Fitting a minibinder to a YceI-like protein

This site asks a binder to cover greasy side chains while accommodating the histidines, charged groups and backbone amides among them, which cost energy to pull out of water. The target is a lipid/polyisoprenoid-binding YceI-like domain-containing protein from Bacteroidota, and the binder is a helical 75-residue miniprotein.

Target sequence: MNTKKWTLDPAHTNIQFKAKHLMITTVTGNFSSFSGSVETEGDDFSTGKFSFTADVSSISTGSTDRDNHLKSDDFFNVESFPHLTFVGSEIIKVDGDEFELHGEMTIRDVTKPVVLKVEIGGVAVDPWGNTKAGFSFKSKLNRKDFGLKFHVVNEAGNLLVSDEIKLEGEVQLGIAEAV

Starting binder: DNGFTEEEQDKILKALKKILNKFPDEAAPLLKIINSPEFRKILATPADKLTEEQKQIVEKVTDGVMILASKAEKQ

Modelled complex:
């Protein structure tokens, strides 16, 4: 058994979420502070065990007032729940380079099964001799499943912010040093 | 897409005002915006034809209403 440990490279990784406001505009947000790792048998990512953590306090949507509201107890409640996590351990090949990564996402105090659509870009050696792997992912989640809801209004709230949140990203992994 | 119809615009504005009227002093700037002819024009315009300034108006209204809706829930 040849176990490899991969570490997420924050400098070459972006993770975005998108929601519609009034069905008119798309608000894009990201986290600037996060970490992750994958353990695989060799270079076979179908055997991968994935772990990811984002610091919710690092959220940015391009508006300070919006970011502060998202961090408050009305939404993410960073003081009580500082992290968003994902743990994935089942990868299913769909077609070619397309896979489904099944795992559990925790937001606030709620953990739910989620499926990420993953496209694996392959493994390469960079000019400095470092082994890198790249992939992209897409997923959709319903914010209300995680308690991310505005309790005032069923109909007006659904108009203001879409229930569906799109998660998208491009991830680069490097080999972790043996410890 | 032709934007929202006049009936859809009326429904949207009614829903927004239901929240904003709970806080008439705090919501006064937002009420001014949504009662303007310009906001109706924004709602009537297909999203891909809105200017960046018009999109910022939508975000300001949405963000403000969401904050006030949260206050209404806590009362």
């Amino acid at each position: 058994m040849n176990t490899k440990k991969w570490t997420l490279d924050p400098a070459h990784t972006n993770i975005q979420f998108k929601a519609k406001h009034l069905m008119i505009t798309t608000v894009t947000g990201n986290f600037s502070s996060f970490s992750g790792s994958v353990e695989t048998e060799g270079d076979d990512f179908s055997t991968g065990k994935f772990s990811f953590t984002a610091d919710v306090s690092s959220i940015s949507t391009g508006s300070t007032d919006r970011d502060n509201h998202l961090k408050s107890d009305d939404f993410f409640n960073v003081e009580s729940f500082p992290h968003l996590t994902f743990v994935g351990s089942e990868i299913i090949k769909v077609d070619g380079d397309e896979f489904e990564l099944h795992g559990e996402m925790t937001i606030r105090d709620v953990t739910k099964p989620v499926v990420l659509k993953v496209e694996i870009g392959g493994v390469a050696v960079d000019p400095w001799g470092n082994t890198k792997a790249g992939f992209s992912f897409k997923s959709k989640l319903n914010r209300k499943d995680f308690g991310l809801k505005f309790h005032v209004v069923n109909e007006a709230g659904n108009l203001l912010v879409s229930d569906e949140i799109k998660l998208e990203g491009e991830v680069q992994l490097g080999i972790a040093e043996a410890v | 897409d032709n934007g929202f119809t006049e009936e859809e615009q009326d429904k949207i504005l009614k829903a927004l005002k239901k929240i904003l009227n709970k806080f008439p002093d705090e919501a006064a700037p937002l009420l001014k915006i949504i009662n303007s002819p310009e906001f109706r024009k924004i709602l009537a315009t297909p999203a891909d034809k809105l200017t960046e300034e018009q999109k910022q108006i939508v975000e300001k209204v949405t963000d403000g209403v969401m904050i006030l809706a949260s206050k209404a829930e806590k009362q």

All structures and binding outcomes here are computed, not measured. A script makes each variant from the baseline, meaning the best design so far.

In our computational screen, the first variant, Ile12 to Phe, Leu16 to Pro and Thr62 to Arg, is predicted to weaken binding. The original residues lie against or near the target's His21, Leu22 and Leu160. The variant cannot be placed reliably, so there are no new contacts to read. Proline may disrupt helix 1, and arginine may crowd the interface. The baseline stays.

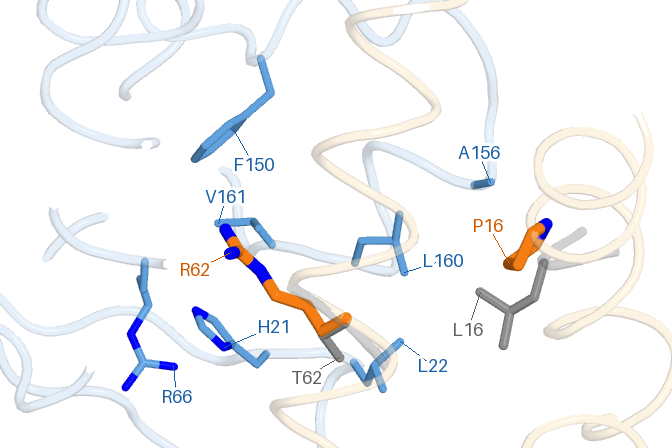
Thr62 to Arg and Leu16 to Pro, with old side chains gray, new ones orange and target residues, including His21 and Leu160, blue. These views use one predicted model apiece and draw its polar contacts as dashes; the text counts only contacts that most of the models share.

In the model, combining Leu16 to Gln, Leu43 to Ile and Ala47 to Ile renders the binder less sticky. Leu16 originally grazes target Leu160, while the other two sit by target Ile24. Again no dependable complex emerges, leaving the cause open, and nothing is kept.

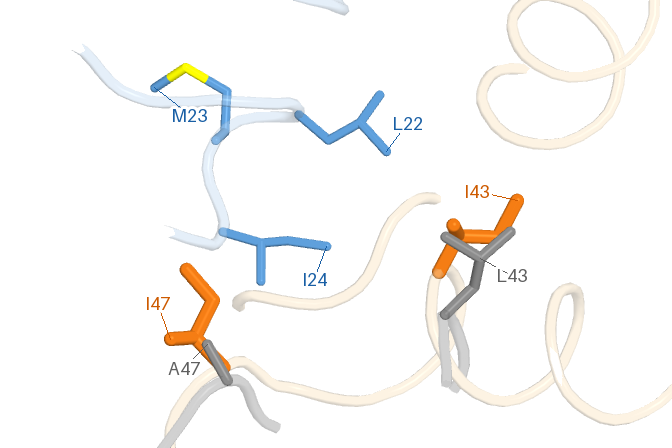
Ala47 to Ile and Leu43 to Ile near target Leu22, Met23 and Ile24.

My guess from the prediction is that Ser70 to Gln leaves binding about unchanged. This helix 4 serine only brushes target His69 and Asp74, whereas glutamine hydrogen-bonds to target His69 and Ser72. Binder Lys74 loses its salt bridge to target Asp74, however, which may cancel the gain. Serine stays.

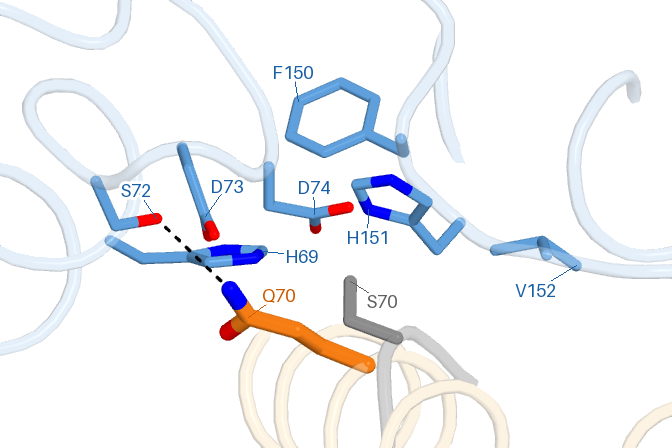
Ser70 to Gln beside target His69, Ser72 and Asp74.

When it comes to Glu59 to Asp, predicted binding gets better. The shorter acid on helix 4 keeps the hydrogen bonds to target His21 and Thr25, though it gives up packing against that histidine and a salt bridge to target Arg66. Perhaps it makes those bonds with less flexibility to lose. Asp59 joins the baseline.

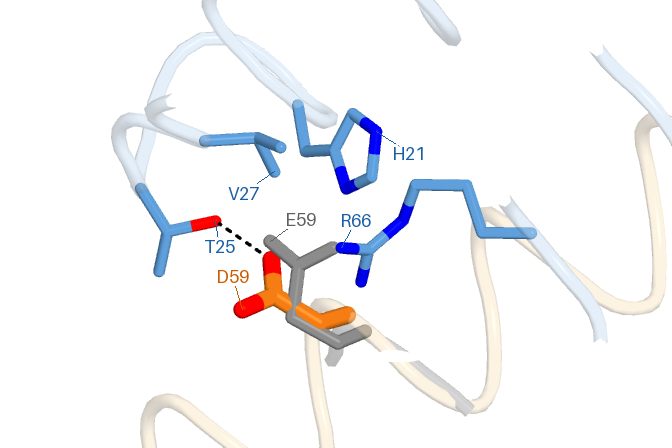
Glu59 to Asp with target His21, Thr25 and Arg66.

Placed in that baseline, Ala15 to Asp, Ala47 to Lys and Lys55 to Asn seem unfavorable to modelled binding. Replacing the neutral alanines puts Asp15, on helix 1, near target Glu155 and Lys47, in a loop, near target Lys20. Either pairing of like charges could hurt, while position 55 touches target Thr25 both before and after. All three are dropped.

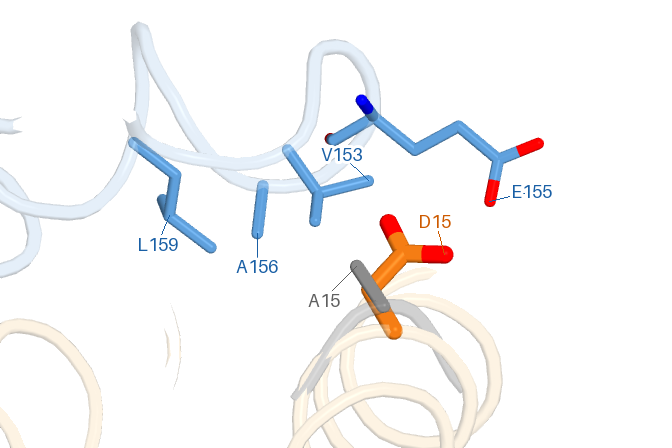
Ala15 to Asp near target Glu155 and Ala156.

Together, Thr62 to Ala, Val65 to Ala and Lys74 to Arg are predicted to strengthen binding. Position 62 stays against target His21 and trades target Leu160 for Leu22, while Ala65 still reaches target Leu160. Arg74 keeps the salt bridge to target Asp74 but loses that to Asp73. Smaller side chains on helix 4 may let helix 1 settle closer, since binder Ala15 and Ile19 now meet target Ala156, and binder Leu16 meets target Leu22. All three carry forward, with the credit unresolved.

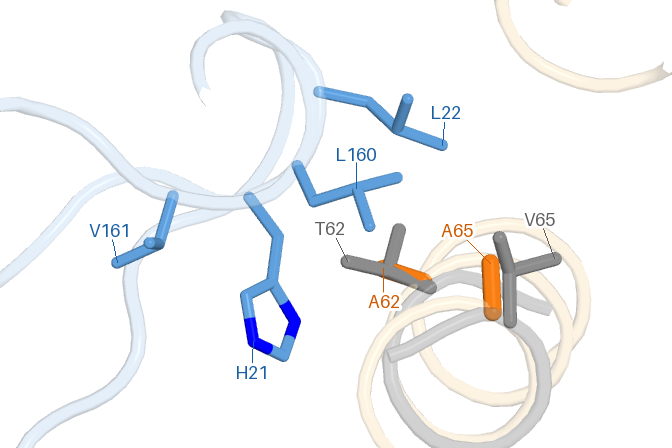
Thr62 to Ala and Val65 to Ala facing target His21, Leu22 and Leu160.

As modelled, Ala72 to Val makes the binder no more or less sticky. Valine rests on target Val152 and Val153, which alanine hardly reaches, but binder Leu16, Ile19 and Lys22 each lose a contact. That looks like an even trade, and Ala72 remains.

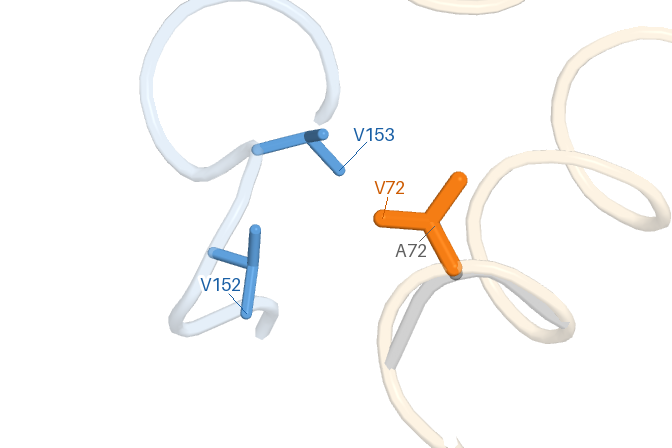
Ala72 to Val beside target Val152 and Val153.

My reading of the prediction is that Glu73 to Ala strengthens binding. Near the end of helix 4, glutamate hydrogen-bonds to the target backbone from His151 to Val153, whereas alanine merely touches target His151. Elsewhere, binder Asp63 gains a hydrogen bond to target His21, and binder Met66 reaches target Gly157. Burying the carboxylate may have cost more than its bonds repaid. Ala73 is kept.

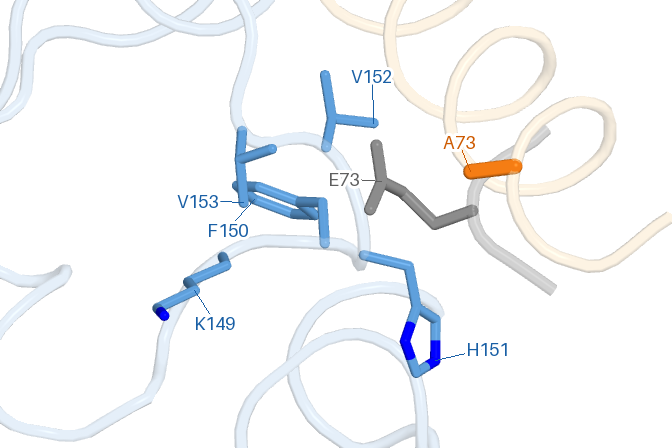
Glu73 to Ala alongside target Phe150, His151, Val152 and Val153.

Now, with Phe4 to Leu, Leu16 to Tyr and Ala69 to Asp, computed binding gets far worse. Leu4 retains target Met23 and Ile24, and Tyr16 leans more fully on target Leu22 and Leu160. Where alanine skimmed target Val152, Asp69 presses against it and target Phe150, hydrogen-bonding to the nearby backbone. Binder Ala62, Ala65 and Met66 each lose a contact. I suspect the charge in greasy surroundings, though it is not tested alone. The baseline holds.

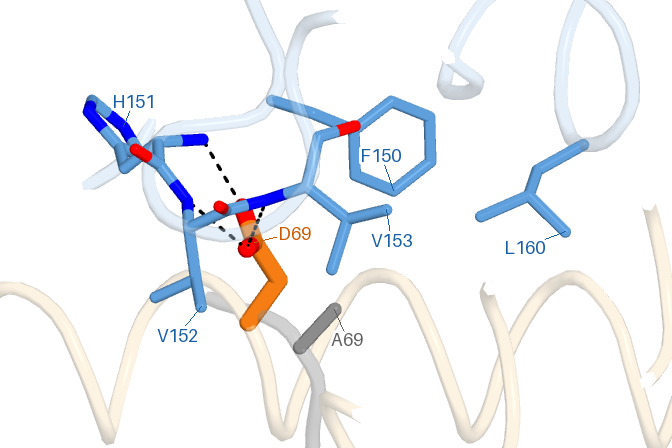
Ala69 to Asp with target Phe150, His151 and Val152.

It seems that Ile12 to Val, Met66 to Leu and Arg74 to Met are jointly unfavorable to predicted binding. Position 12 keeps touching target Leu159. Branched Leu66 holds target Phe150 and Leu160 but misses Gly157 and Val161, which flexible methionine reaches, and Met74 cannot form the salt bridge to target Asp74. Either loss could matter, and the variant is discarded.

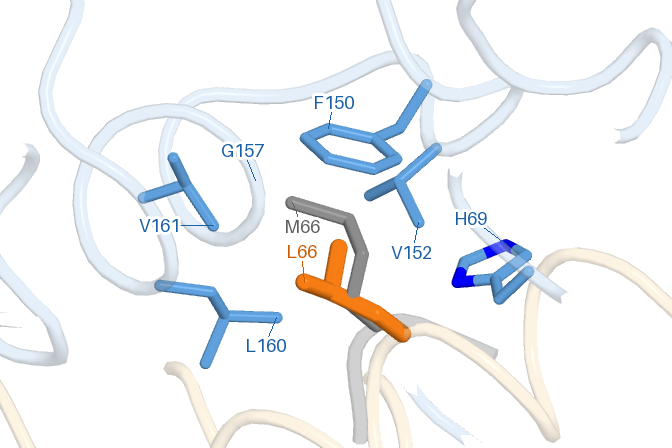
Met66 to Leu among target Phe150, Gly157, Leu160 and Val161.

In the screen, Lys55 to Glu, Met66 to Glu and Arg74 to Tyr are predicted to weaken binding greatly. Position 55 still touches target Thr25, and Tyr74 swaps the salt bridge with target Asp74 for a hydrogen bond. Glu66 hydrogen-bonds to target His21 but puts a charge among target Phe150, Leu160 and Val161, plausibly the largest penalty. None carries forward.

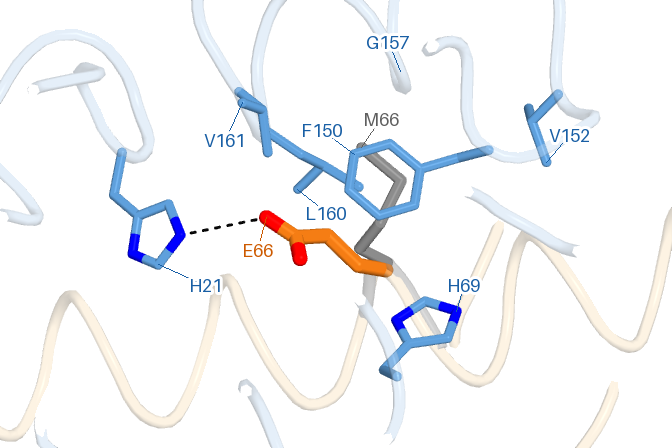
Met66 to Glu with target His21, Phe150, Leu160 and Val161.

In the computed complex, Asp59 to Leu renders the binder less sticky. Leucine lies against target His21, Thr25 and Val27 but cannot make aspartate's hydrogen bonds, and binder Asp63 also loses its bond to that histidine. Polar pairing appears to matter more here than added greasy surface, so Asp59 stays.

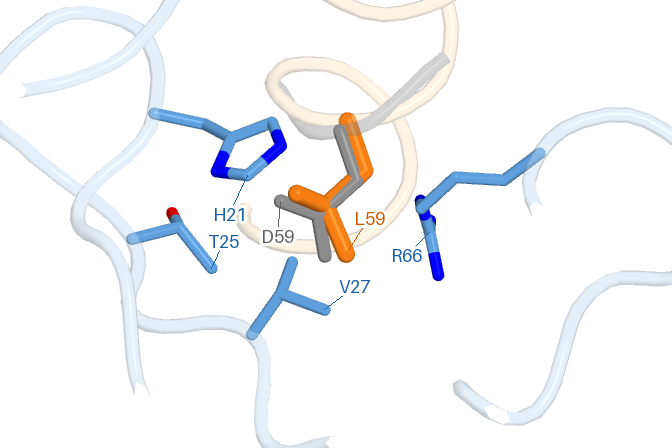
Asp59 to Leu facing target His21, Thr25 and Val27.

My expectation from the model is that Phe4 to Tyr strengthens binding. In this binder loop, phenylalanine rests on target Met23 and Ile24. Tyrosine keeps the latter contact and hydrogen-bonds to the backbone of target Leu22, suggesting that its hydroxyl finds a useful partner beside the greasy patch. Tyr4 enters the baseline.

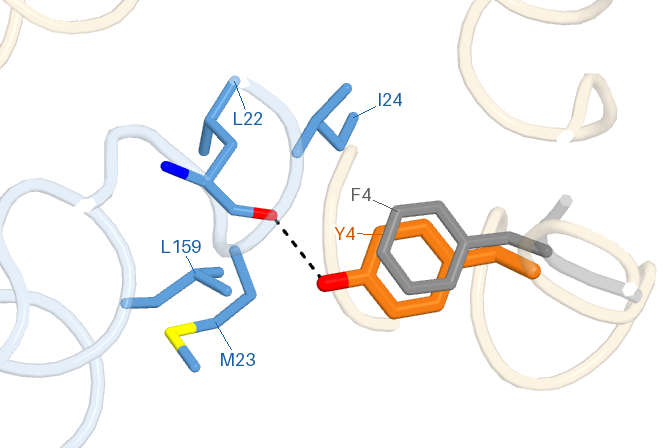
Phe4 to Tyr near target Leu22, Met23 and Ile24.

As for Ala62 to Val, Ala69 to Glu and Ala73 to Val, predicted binding gets worse. Val62 adds contacts with target Leu22 and Leu160, Glu69 brings a charge against target Val152, and position 73 stays on target His151. Meanwhile binder Asp63 and Ser70 lose hydrogen bonds, so added bulk or charge may be shifting helix 4. The alanines remain.

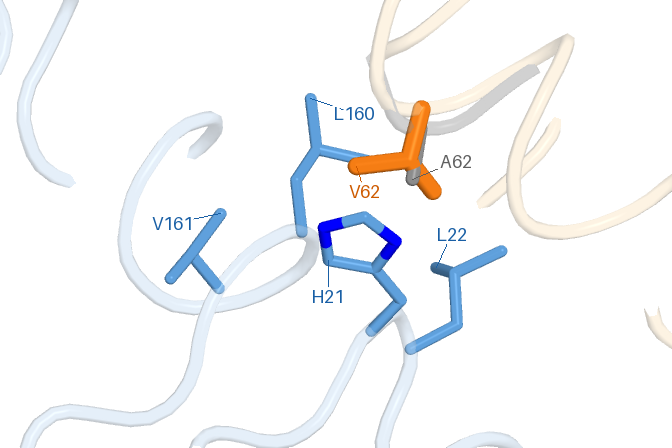
Ala62 to Val beside target His21, Leu22 and Leu160.

Placed in the baseline, Ile19 to Arg seems strongly unfavorable to computed binding. This helix 1 isoleucine only skims target Ala156 and Leu160. Arginine presses on both and hydrogen-bonds to target Asn154, probably too little compensation for a large charged group against a nonpolar surface. Ile19 stays.

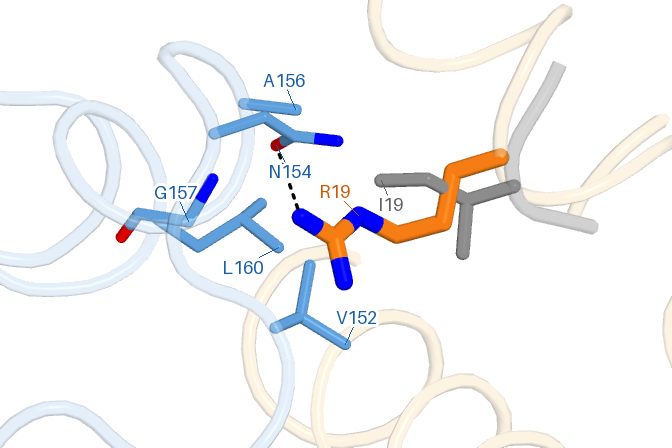
Ile19 to Arg near target Asn154, Ala156 and Leu160.

On its own, Ile12 to Val is predicted to leave binding essentially unchanged. Both side chains touch target Leu159, and the baseline keeps isoleucine. This suggests that the earlier variant containing Val12 suffered from its replacements at 66, 74 or both.

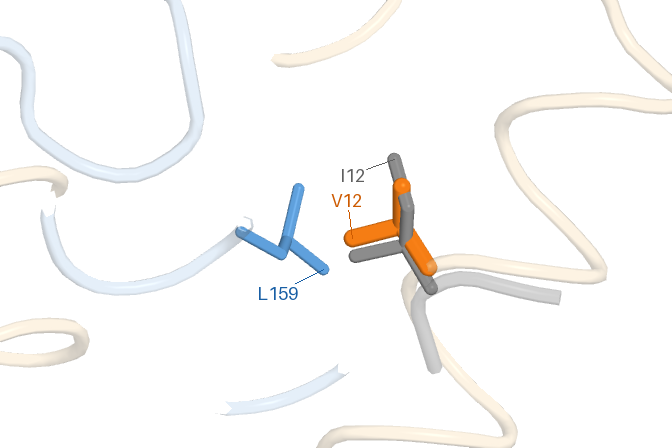
Ile12 to Val beside target Leu159.

The best design overall carries Phe4 to Tyr, Glu59 to Asp, Thr62 to Ala, Val65 to Ala, Glu73 to Ala and Lys74 to Arg. It is predicted to bind far better than the start, with a confidently modelled interface.

Final binder: DNGYTEEEQDKILKALKKILNKFPDEAAPLLKIINSPEFRKILATPADKLTEEQKQIVDKVADGAMILASKAARQ

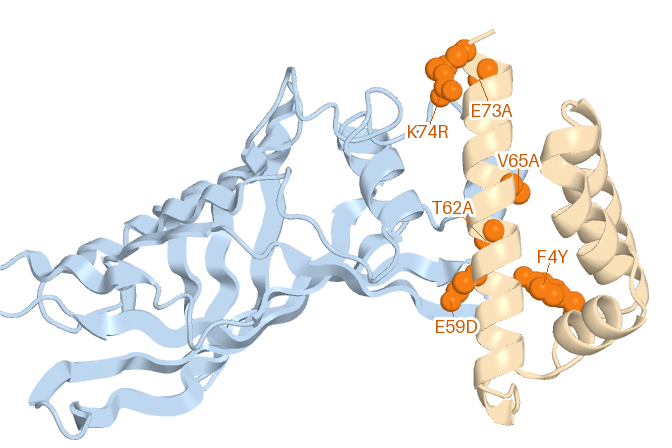
The final complex, with the target pale blue, the binder pale orange and side chains differing from the start as orange spheres.

The predictions favor an interface carried mainly by binder helix 4. Its polar anchors are Asp59 at target His21 and Thr25, Asp63 at target His21 and Arg66, and a positive residue at 74 opposite target Asp74. For nonpolar packing, binder Val58 covers target Leu22 and Ile24, while flexible Met66 fits among target Phe150, Leu160 and Val161. Outside that helix, tyrosine at binder position 4 supplies both packing and a backbone hydrogen bond.

They also favor alanine at binder positions 62, 65, 69 and 73, although only 73 is tested alone. What to avoid is arginine at 19, leucine in place of the acid at 59 and, on the weaker evidence of combined replacements, acids at 66 or 69, proline in helix 1, and like charges near target Lys20 or Glu155.